The binder covered a patch of a halobacterial dihydrofolate reductase made of short helical stretches and the loops around them, where exposed hydrophobic side chains lay among charged and polar ones. It was an 87-residue minibinder that made most of its contacts through its first helix.

Target sequence: MNNINSNDRSPTDGSERTHNQTTDHDVDIDIDIVLIAAVAANDIIGRDGEMPWHIPADLQQFKRRTMGHPVILGRRTYEAIIGALGEPFPGRTSIVLSSQSRDVPADVILVHSITSAIREASKNARERGVGTVYVAGGGGVYEQFLPLADRLRLTELHDEYEGDTKFPSWDDTVWQETTREKNETFDFVTYERTP

Starting binder: SKMSVGAKIWALLLILVMYEPDDEEILKRAGKLIKEFNEEELEKFAKIIAKALEGDPSDLEEYFKAMGLSDEEAKKLVEIIKKYKKQ

Backbone model:
């Protein structure tokens, strides 16, 4: 049973606070996992490691939502941010999922598994006093985290784009649209996992 | 290899959205990117800003100066944005 010995697991539900028997003031802060992405009408999210569109309103919404939160990123997405800014996103904690070791700045957290990503992001969220961990791509990271996510916050572009990377498909019986803010060339849309 | 025009525009937009005008070191990075643009690329960037901007393009002048553009360069870029903003 080789996969059982991988140490990626948590055999418990991870909620240790349910057993704090000595106080009425025990606070159990649940952490939501939220995928945040801009997605073309044909599901494209990227081409050659770049977005084929430039929508400042999408970047503004991304900032508004993620500021002050941990953000889980795949290696390629992290490298693109460093290439653009010379540094990680300000005001957020970058948690970089990569199979390989690499040097990262002191304020960046490198992890090698989904389990470690969630553990480190949840720890960081609690330290910051927030209840949300964002997952910001790329495509492989979206696919890995979709089964674990509580919410999708999507910018749905009205147009199709050519590209090589797609947002994963999901089950409409599990995910329900809860909000849609319509705009001229894109919509801001939220999907929540049904009970 | 070398950043594409698309990647440069993305980087400029990230900097404008993510940083305040007093983040001088990062804003100088944006200024270097803008100075690499030819006229066509500069107009493409200006058109994107004009469509997205809710307020007066003159409000961006301090960002452009913080990026290292001269008073003349910043005003010129603001005027190009105004040209595309319509209304």
């Amino acid at each position: 049973m080789n996969n059982i010995n991988s140490n990626d697991r948590s055999p418990t539900d991870g909620s240790e606070r349910t057993h704090n028997q000595t106080t009425d003031h025990d606070v159990d802060i649940d952490i939501d996992i939220v995928l945040i992405a801009a997605v073309a009408a044909n599901d494209i999210i990227g081409r050659d490691g770049e977005m084929p569109w430039h929508i400042p309103a999408d970047l503004q919404q991304f900032k508004r939502r993620t500021m002050g939160h941990p953000v889980i990123l795949g290696r390629r997405t992290y490298e693109a941010i460093i290439g653009a800014l010379g540094e990680p996103f300000p005001g957020r904690t970058s948690i970089v999922l990569s199979s390989q070791s690499r040097d990262v700045p002191a304020d960046v957290i490198l992890v090698h598994s989904i389990t470690s990503a969630i553990r480190e992001a949840s720890k960081n969220a609690r330290e910051r006093g927030v209840g949300t961990v964002y997952v910001a791509g790329g495509g492989g990271v979206y696919e890995q985290f979709l089964p674990l996510a509580d919410r999708l916050r999507l910018t749905e572009l009205h147009d199709e784009y050519e590209g090589d990377t797609k947002f994963p498909s999901w089950d409409d019986t599990v995910w329900q649209e809860t909000t849609r803010e319509k705009n001229e060339t894109f919509d801001f849309v939220t999907y929540e996992r049904t009970p | 290899s070398k950043m594409s025009v698309g990647a440069k525009i993305w980087a400029l937009l990230l900097i404008l959205v993510m940083y305040e005008p007093d983040d001088e070191e990062i804003l100088k990075r944006a200024g270097k990117l803008i100075k690499e643009f030819n006229e066509e690329e500069l107009e493409k960037f200006a058109k994107i800003i004009a469509k997205a901007l809710e307020g007066d393009p003159s409000d961006l002048e301090e960002y452009f100066k913080a990026m290292g553009l001269s008073d003349e360069e910043a005003k010129k870029l603001v005027e190009i944005i105004k040209k595309y903003k319509k209304q």

All structures and effects described here were predicted by a model, and none was checked at the bench. Each trial changed the binder, starting from the running best and being compared with it.

## Trial 1: position 20

The change p.Glu20Asp shortened a loop residue that grazed target Lys63. Predicted affinity decreased sharply, so the starting design remained the running best. Asp20 made no steady target contact. It kept the charge and may have lacked the reach, though so faint a contact hardly explained so large a loss.

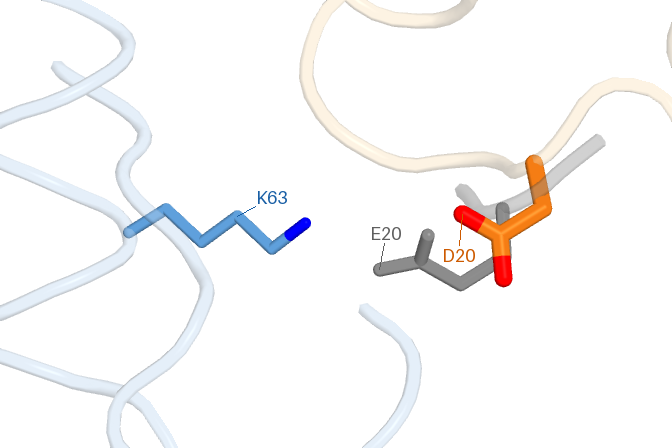
The p.Glu20Asp change beside target Lys63, with the old side chain gray, the new one orange and target residues blue. Only one of the repeated predictions is pictured each time, with dashes for its possible hydrogen bonds; a bond that most other predictions lack is treated as absent in the text.

## Trial 2: position 3

In p.Met3Lys, lysine replaced a loop methionine that only brushed target Gly83. Predicted affinity increased, and the change was carried forward. Lys3 had no steady partner on the target, while binder Leu14 gained packing against target Phe89, so any benefit was probably indirect.

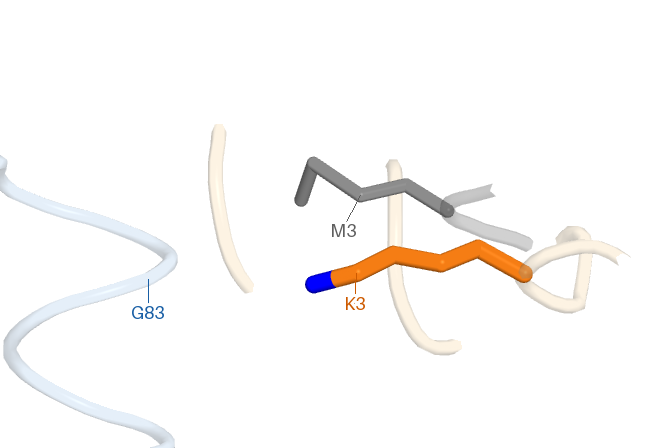
The p.Met3Lys change with target Gly83.

## Trial 3: position 10

Next came p.Trp10Tyr in helix 1, where the tryptophan lay against target Met51, Ala80, Ile81 and Ala84. A large decrease in predicted affinity followed, and the change was dropped. The variant could not be placed on the target with confidence. Tyrosine perhaps fitted the space poorly, but there were no reliable contacts to judge by.

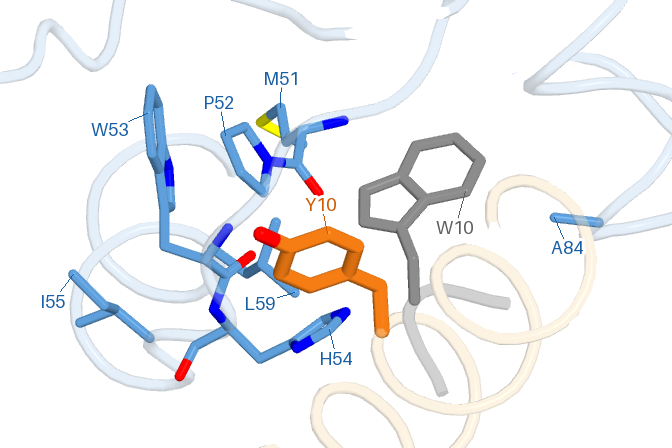
The p.Trp10Tyr variant laid onto the earlier pose, near target Met51, Trp53, His54 and Ala84.

## Trial 4: positions 6 and 14

Both changes in p.Gly6Asn + p.Leu14Trp lay in helix 1. Gly6 made a backbone hydrogen bond to target His54, and Leu14 rested on target Leu85 and Phe89. Predicted affinity decreased steeply, and neither was kept.

Asn6 hydrogen-bonded to and leaned on His54, while Trp14 reached target Met51, Leu59, Phe62 and Phe89. However, binder Trp10 lost target Ile81 and binder Met18 lost Phe62. The bulky indole may have crowded its neighbors, though the pair left the cause open.

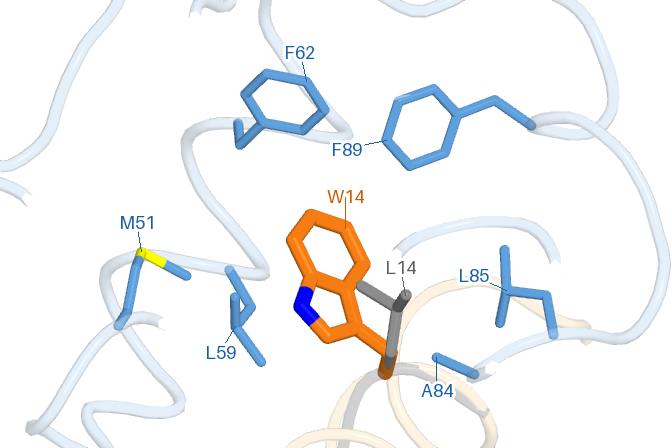
The p.Leu14Trp change among target Met51, Leu59, Phe62, Leu85 and Phe89.

## Trial 5: positions 7 and 15

Also in helix 1, p.Ala7Ser + p.Ile15Ala replaced an alanine that skimmed target Glu50 and an isoleucine packed against target Leu85. The pair was discarded after a large decrease in predicted affinity. Ser7 formed a hydrogen bond with Glu50, but Ala15 scarcely reached Leu85. An exposed hydrogen bond may have been poor compensation for lost hydrophobic cover.

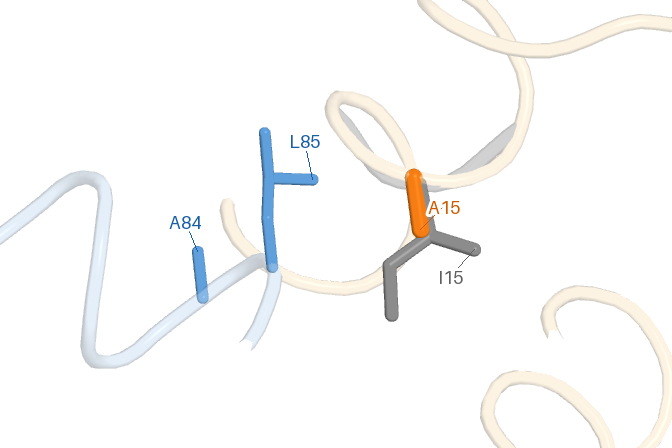
The p.Ile15Ala change beside target Ala84 and Leu85.

## Trial 6: positions 10 and 18

With p.Trp10Asn + p.Met18Glu, two hydrophobic residues of helix 1 became polar. Trp10 had contacted target Met51, Ala80, Ile81 and Ala84, and Met18 had contacted target Phe62, Lys63 and Phe89. Predicted affinity increased, making this the running best.

The pose shifted. Asn10 hydrogen-bonded to target His54 and to the backbone of target Met51 and Trp53. Glu18 formed a salt bridge with target Arg92, made a backbone hydrogen bond to Lys63, and lay against Lys63 and target Leu85. Binder Lys3 gained target Asp48 and Glu50, and binder Glu20 bonded to target Gln60, while binder Ser4, Gly6 and Leu14 lost contacts. Well-matched polar partners plausibly outweighed the lost packing, but neither change could be credited alone.

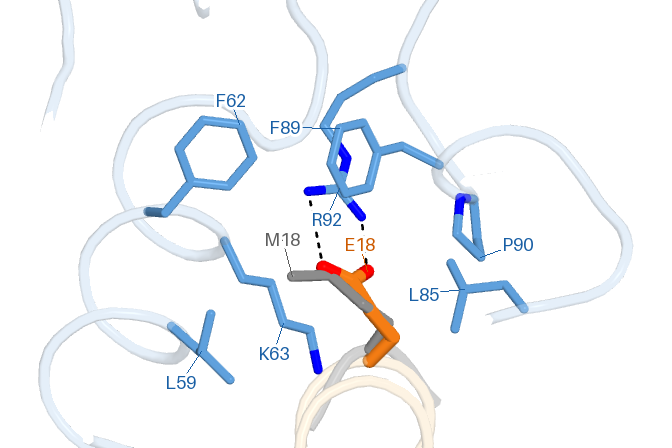
The p.Met18Glu change with target Phe62, Lys63, Leu85, Phe89 and Arg92.

## Trial 7: position 7

The change p.Ala7Ile enlarged the helix 1 alanine that lightly touched target Glu50. Predicted affinity decreased, and alanine stayed. Ile7 found no steady contact, and the pose moved: binder Tyr19 gained target Leu85, Glu87 and Pro90, but binder Lys3 and Glu20 lost their new partners. A branched hydrocarbon probably suited this acidic edge poorly.

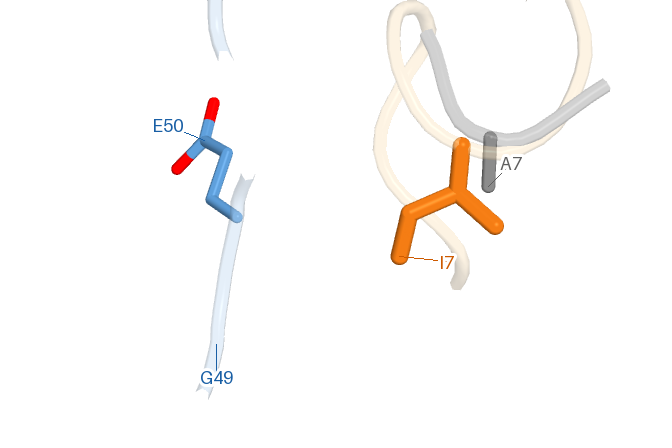
The p.Ala7Ile change next to target Gly49 and Glu50.

## Trial 8: positions 13 and 23

In p.Leu13Ile + p.Asp23Ser, the helix 1 leucine had packed against target His54 and Pro56. The loop aspartate had touched target Gln60 and formed a salt bridge with target Arg64. The result was a steep decrease in predicted affinity, and both were set aside.

Ile13 kept the leucine's partners and added target Leu59. Ser23 lost the salt bridge and only grazed Gln60, and binder Glu20 lost its hydrogen bonds to Gln60 and target Lys63. Weakening this polar cluster was a likely cause, although isoleucine's lower helix preference could have contributed.

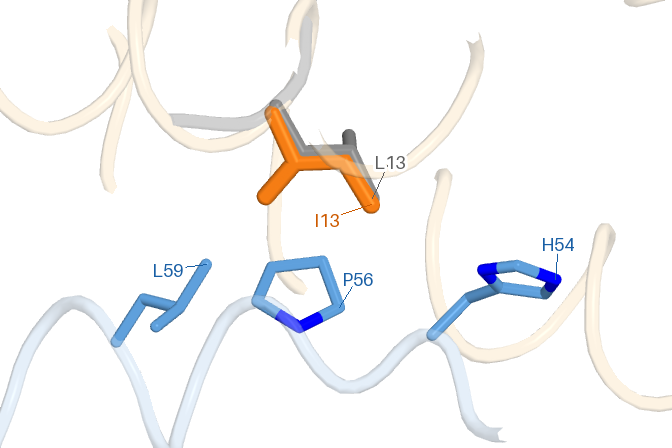
The p.Leu13Ile change with target His54, Pro56 and Leu59.

## Trial 9: positions 3 and 12

The pair p.Lys3Met + p.Leu12Val restored the loop methionine and shortened a helix 1 residue. Lys3 had lain against target Asp48 and Glu50, while Leu12 had no steady target contact. Predicted affinity increased, and both changes entered the running best.

Neither new side chain engaged the target steadily, but the pose shifted again. Binder Ser4 regained its hydrogen bond to Glu50, binder Asn10 settled against target His54, and binder Leu14 against target Leu59, while binder Glu18 and Glu20 gave up some contacts. The gain may have come from reseating the helix, and the value of lysine at position 3 seemed to depend on context.

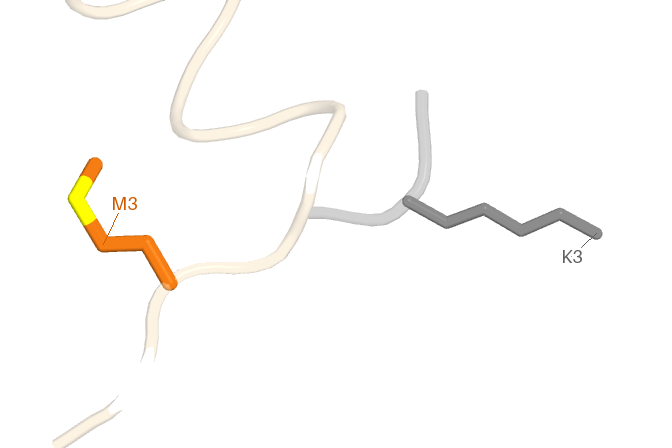
The p.Lys3Met change, with the old binder laid onto the new pose and no target residue close enough to draw.

## Trial 10: positions 18 and 48

Here p.Glu18Gln + p.Ile48Phe altered helices 1 and 3. Glu18 had paired with target Arg92 and touched target Lys63 and Pro90, while Ile48 sat on target His54 and Pro56. Predicted affinity decreased greatly, so neither was retained.

Gln18 lay against target Leu85, Phe89 and Pro90 but offered Arg92 only a neutral hydrogen bond. Phe48 gained no new partner, and binder Arg29 traded its bonds to the backbone of target Gly83 and Ala84 for that of Leu85. Lost charge pairing, added bulk or both could have been responsible.

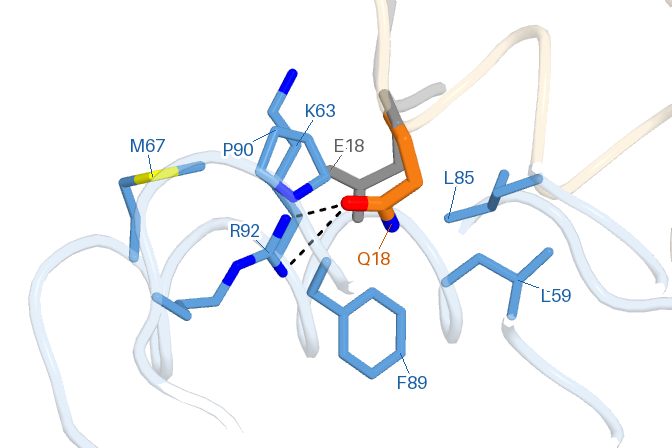
The p.Glu18Gln change among target Lys63, Leu85, Phe89, Pro90 and Arg92.

## Trial 11: positions 4 and 6

The changes p.Ser4Thr + p.Gly6Asn replaced a loop serine hydrogen-bonded to target Glu50 and a helix 1 glycine that now just brushed target His54. Predicted affinity was essentially unchanged, and the running best stood.

Thr4 kept the bond, and Asn6 bonded to Glu50, His54 and the backbone of target Met51. Binder Asn10 lost its packing on His54 and binder Arg29 its bond to target Ala84, so gains and losses may have canceled.

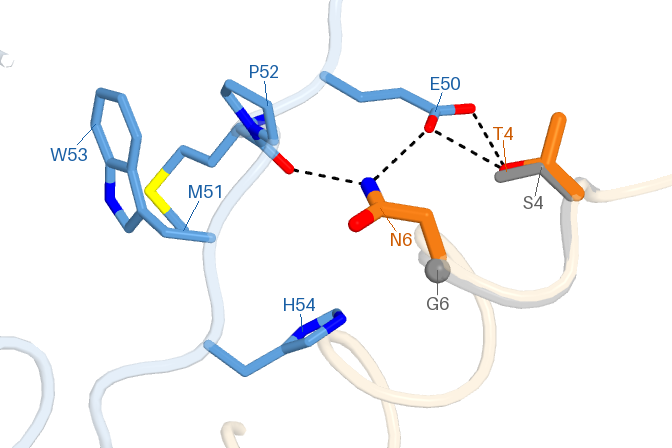
The p.Ser4Thr + p.Gly6Asn changes along target Glu50 to His54.

## Trial 12: positions 17 and 51

In p.Val17Lys + p.Lys51Gly, the helix 1 valine had nestled against target Leu59, Gln60 and Lys63, with a backbone hydrogen bond to Lys63. The helix 3 lysine had faintly touched target Glu184 and Thr185. A large decrease in predicted affinity ruled the pair out.

The binder took a different pose, in which neither new residue held the target. Lysine at 17 may have been repelled by Lys63, and glycine may have loosened helix 3.

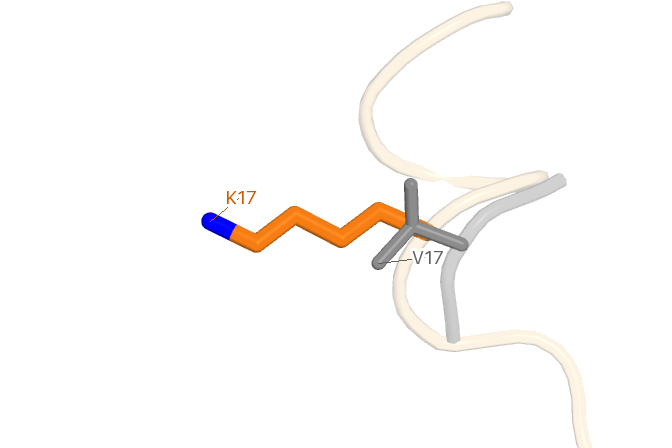
The p.Val17Lys change, with the old binder laid onto the new pose and no target residue within drawing range.

## Trial 13: position 6

On its own, p.Gly6Asn replaced the glycine grazing target His54. Predicted affinity held about level, and glycine stayed. Asn6 again packed against His54 and bonded to it, target Glu50 and the target Met51 backbone, perhaps only repaying the cost of shedding water. This pointed toward Trp14 as the problem in trial 4, although the background differed.

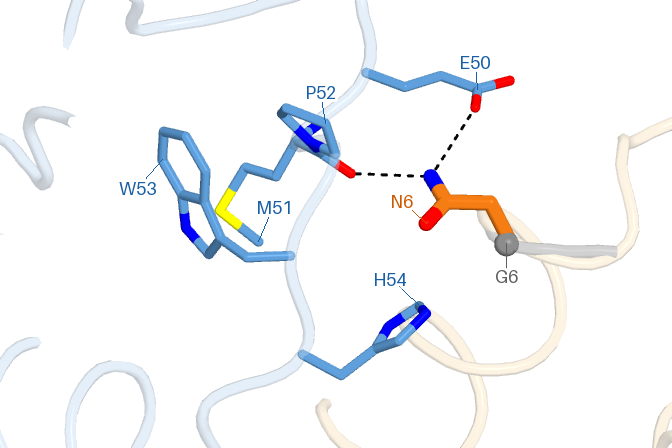
The p.Gly6Asn change beside target Glu50, Met51 and His54.

## Trial 14: position 4

Alone, p.Ser4Thr added a methyl group to the serine bonded to target Glu50. It made no appreciable difference to predicted affinity and was not adopted. Thr4 kept the bond and added packing on Glu50, suggesting that either small hydroxyl residue served.

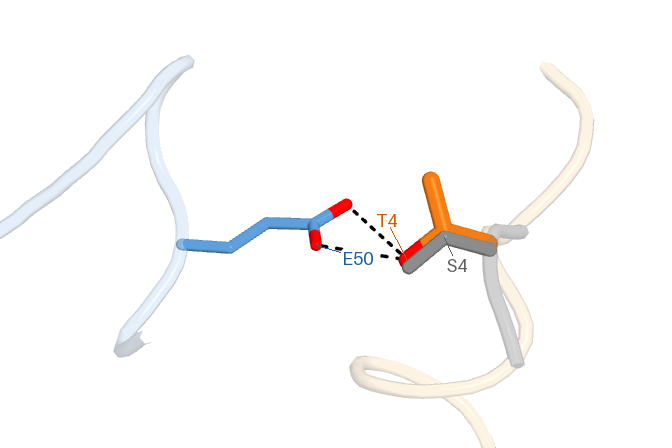
The p.Ser4Thr change with target Glu50.

## Trial 15: positions 14 and 17

The pair p.Leu14Val + p.Val17Trp redistributed bulk along helix 1. Leu14 had covered target Leu59, Leu85 and Phe89, and Val17 had met target Leu59, Gln60 and Lys63. Predicted affinity decreased sharply, and both were dropped.

Val14 no longer reached Phe89. Trp17 lay on target Pro56 and Gln60, having lost Leu59 and Lys63, while binder Leu13 lost target His54 and binder Tyr19 lost Leu85. One side chain was probably too short and the other too large, though their effects were not separated.

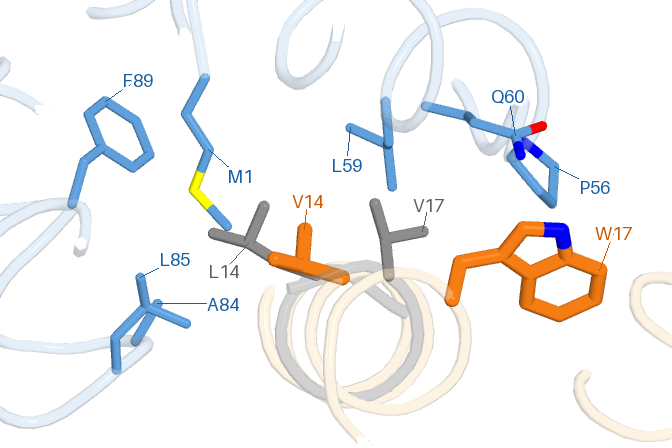
The p.Leu14Val + p.Val17Trp changes near target Pro56, Leu59, Gln60, Leu85 and Phe89.

## The overall best and the target's preferences

The best design came from trial 9 and differed from the start by p.Trp10Asn + p.Leu12Val + p.Met18Glu. Its predicted affinity was far higher, and its interface was modelled with confidence.

Final binder: SKMSVGAKINAVLLILVEYEPDDEEILKRAGKLIKEFNEEELEKFAKIIAKALEGDPSDLEEYFKAMGLSDEEAKKLVEIIKKYKKQ

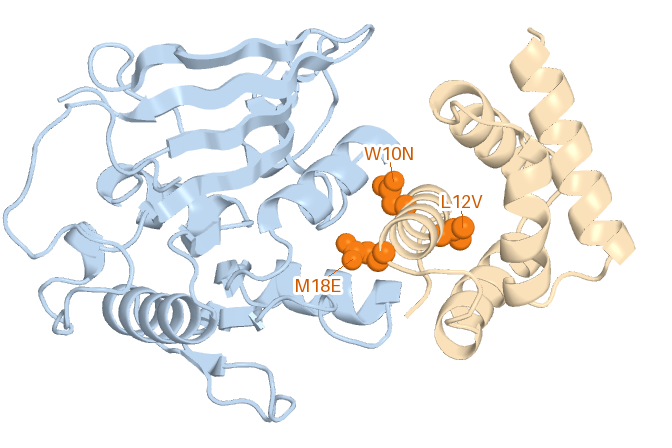
The final complex, with the target pale blue, the binder pale orange and side chains differing from the start as orange spheres.

The predictions favored medium-sized aliphatic side chains at the center: binder Leu14 and Val17 over the target's Leu59, Lys63, Leu85 and Phe89 region, and binder Ile9, Leu13 and Ile48 around target His54 and Pro56. Around these they favored matched polar groups, with binder Asn10 on the target's Met51 to His54 loop and binder Glu18 opposite target Arg92. The best design also kept binder Ser4 bonded to target Glu50, binder Tyr19 to target Glu87, and binder Arg29 to the backbone of target Gly83 and Ala84.

They disfavored Asp20, Tyr10 and Ile7 in the binder. On the weaker evidence of paired changes, they also argued against aromatic bulk at binder positions 14, 17 and 48, lysine at 17, trimming 14 or 15, and removing the negative charge at 18 or 23. Extra hydrogen bonds from position 6 brought no predicted gain.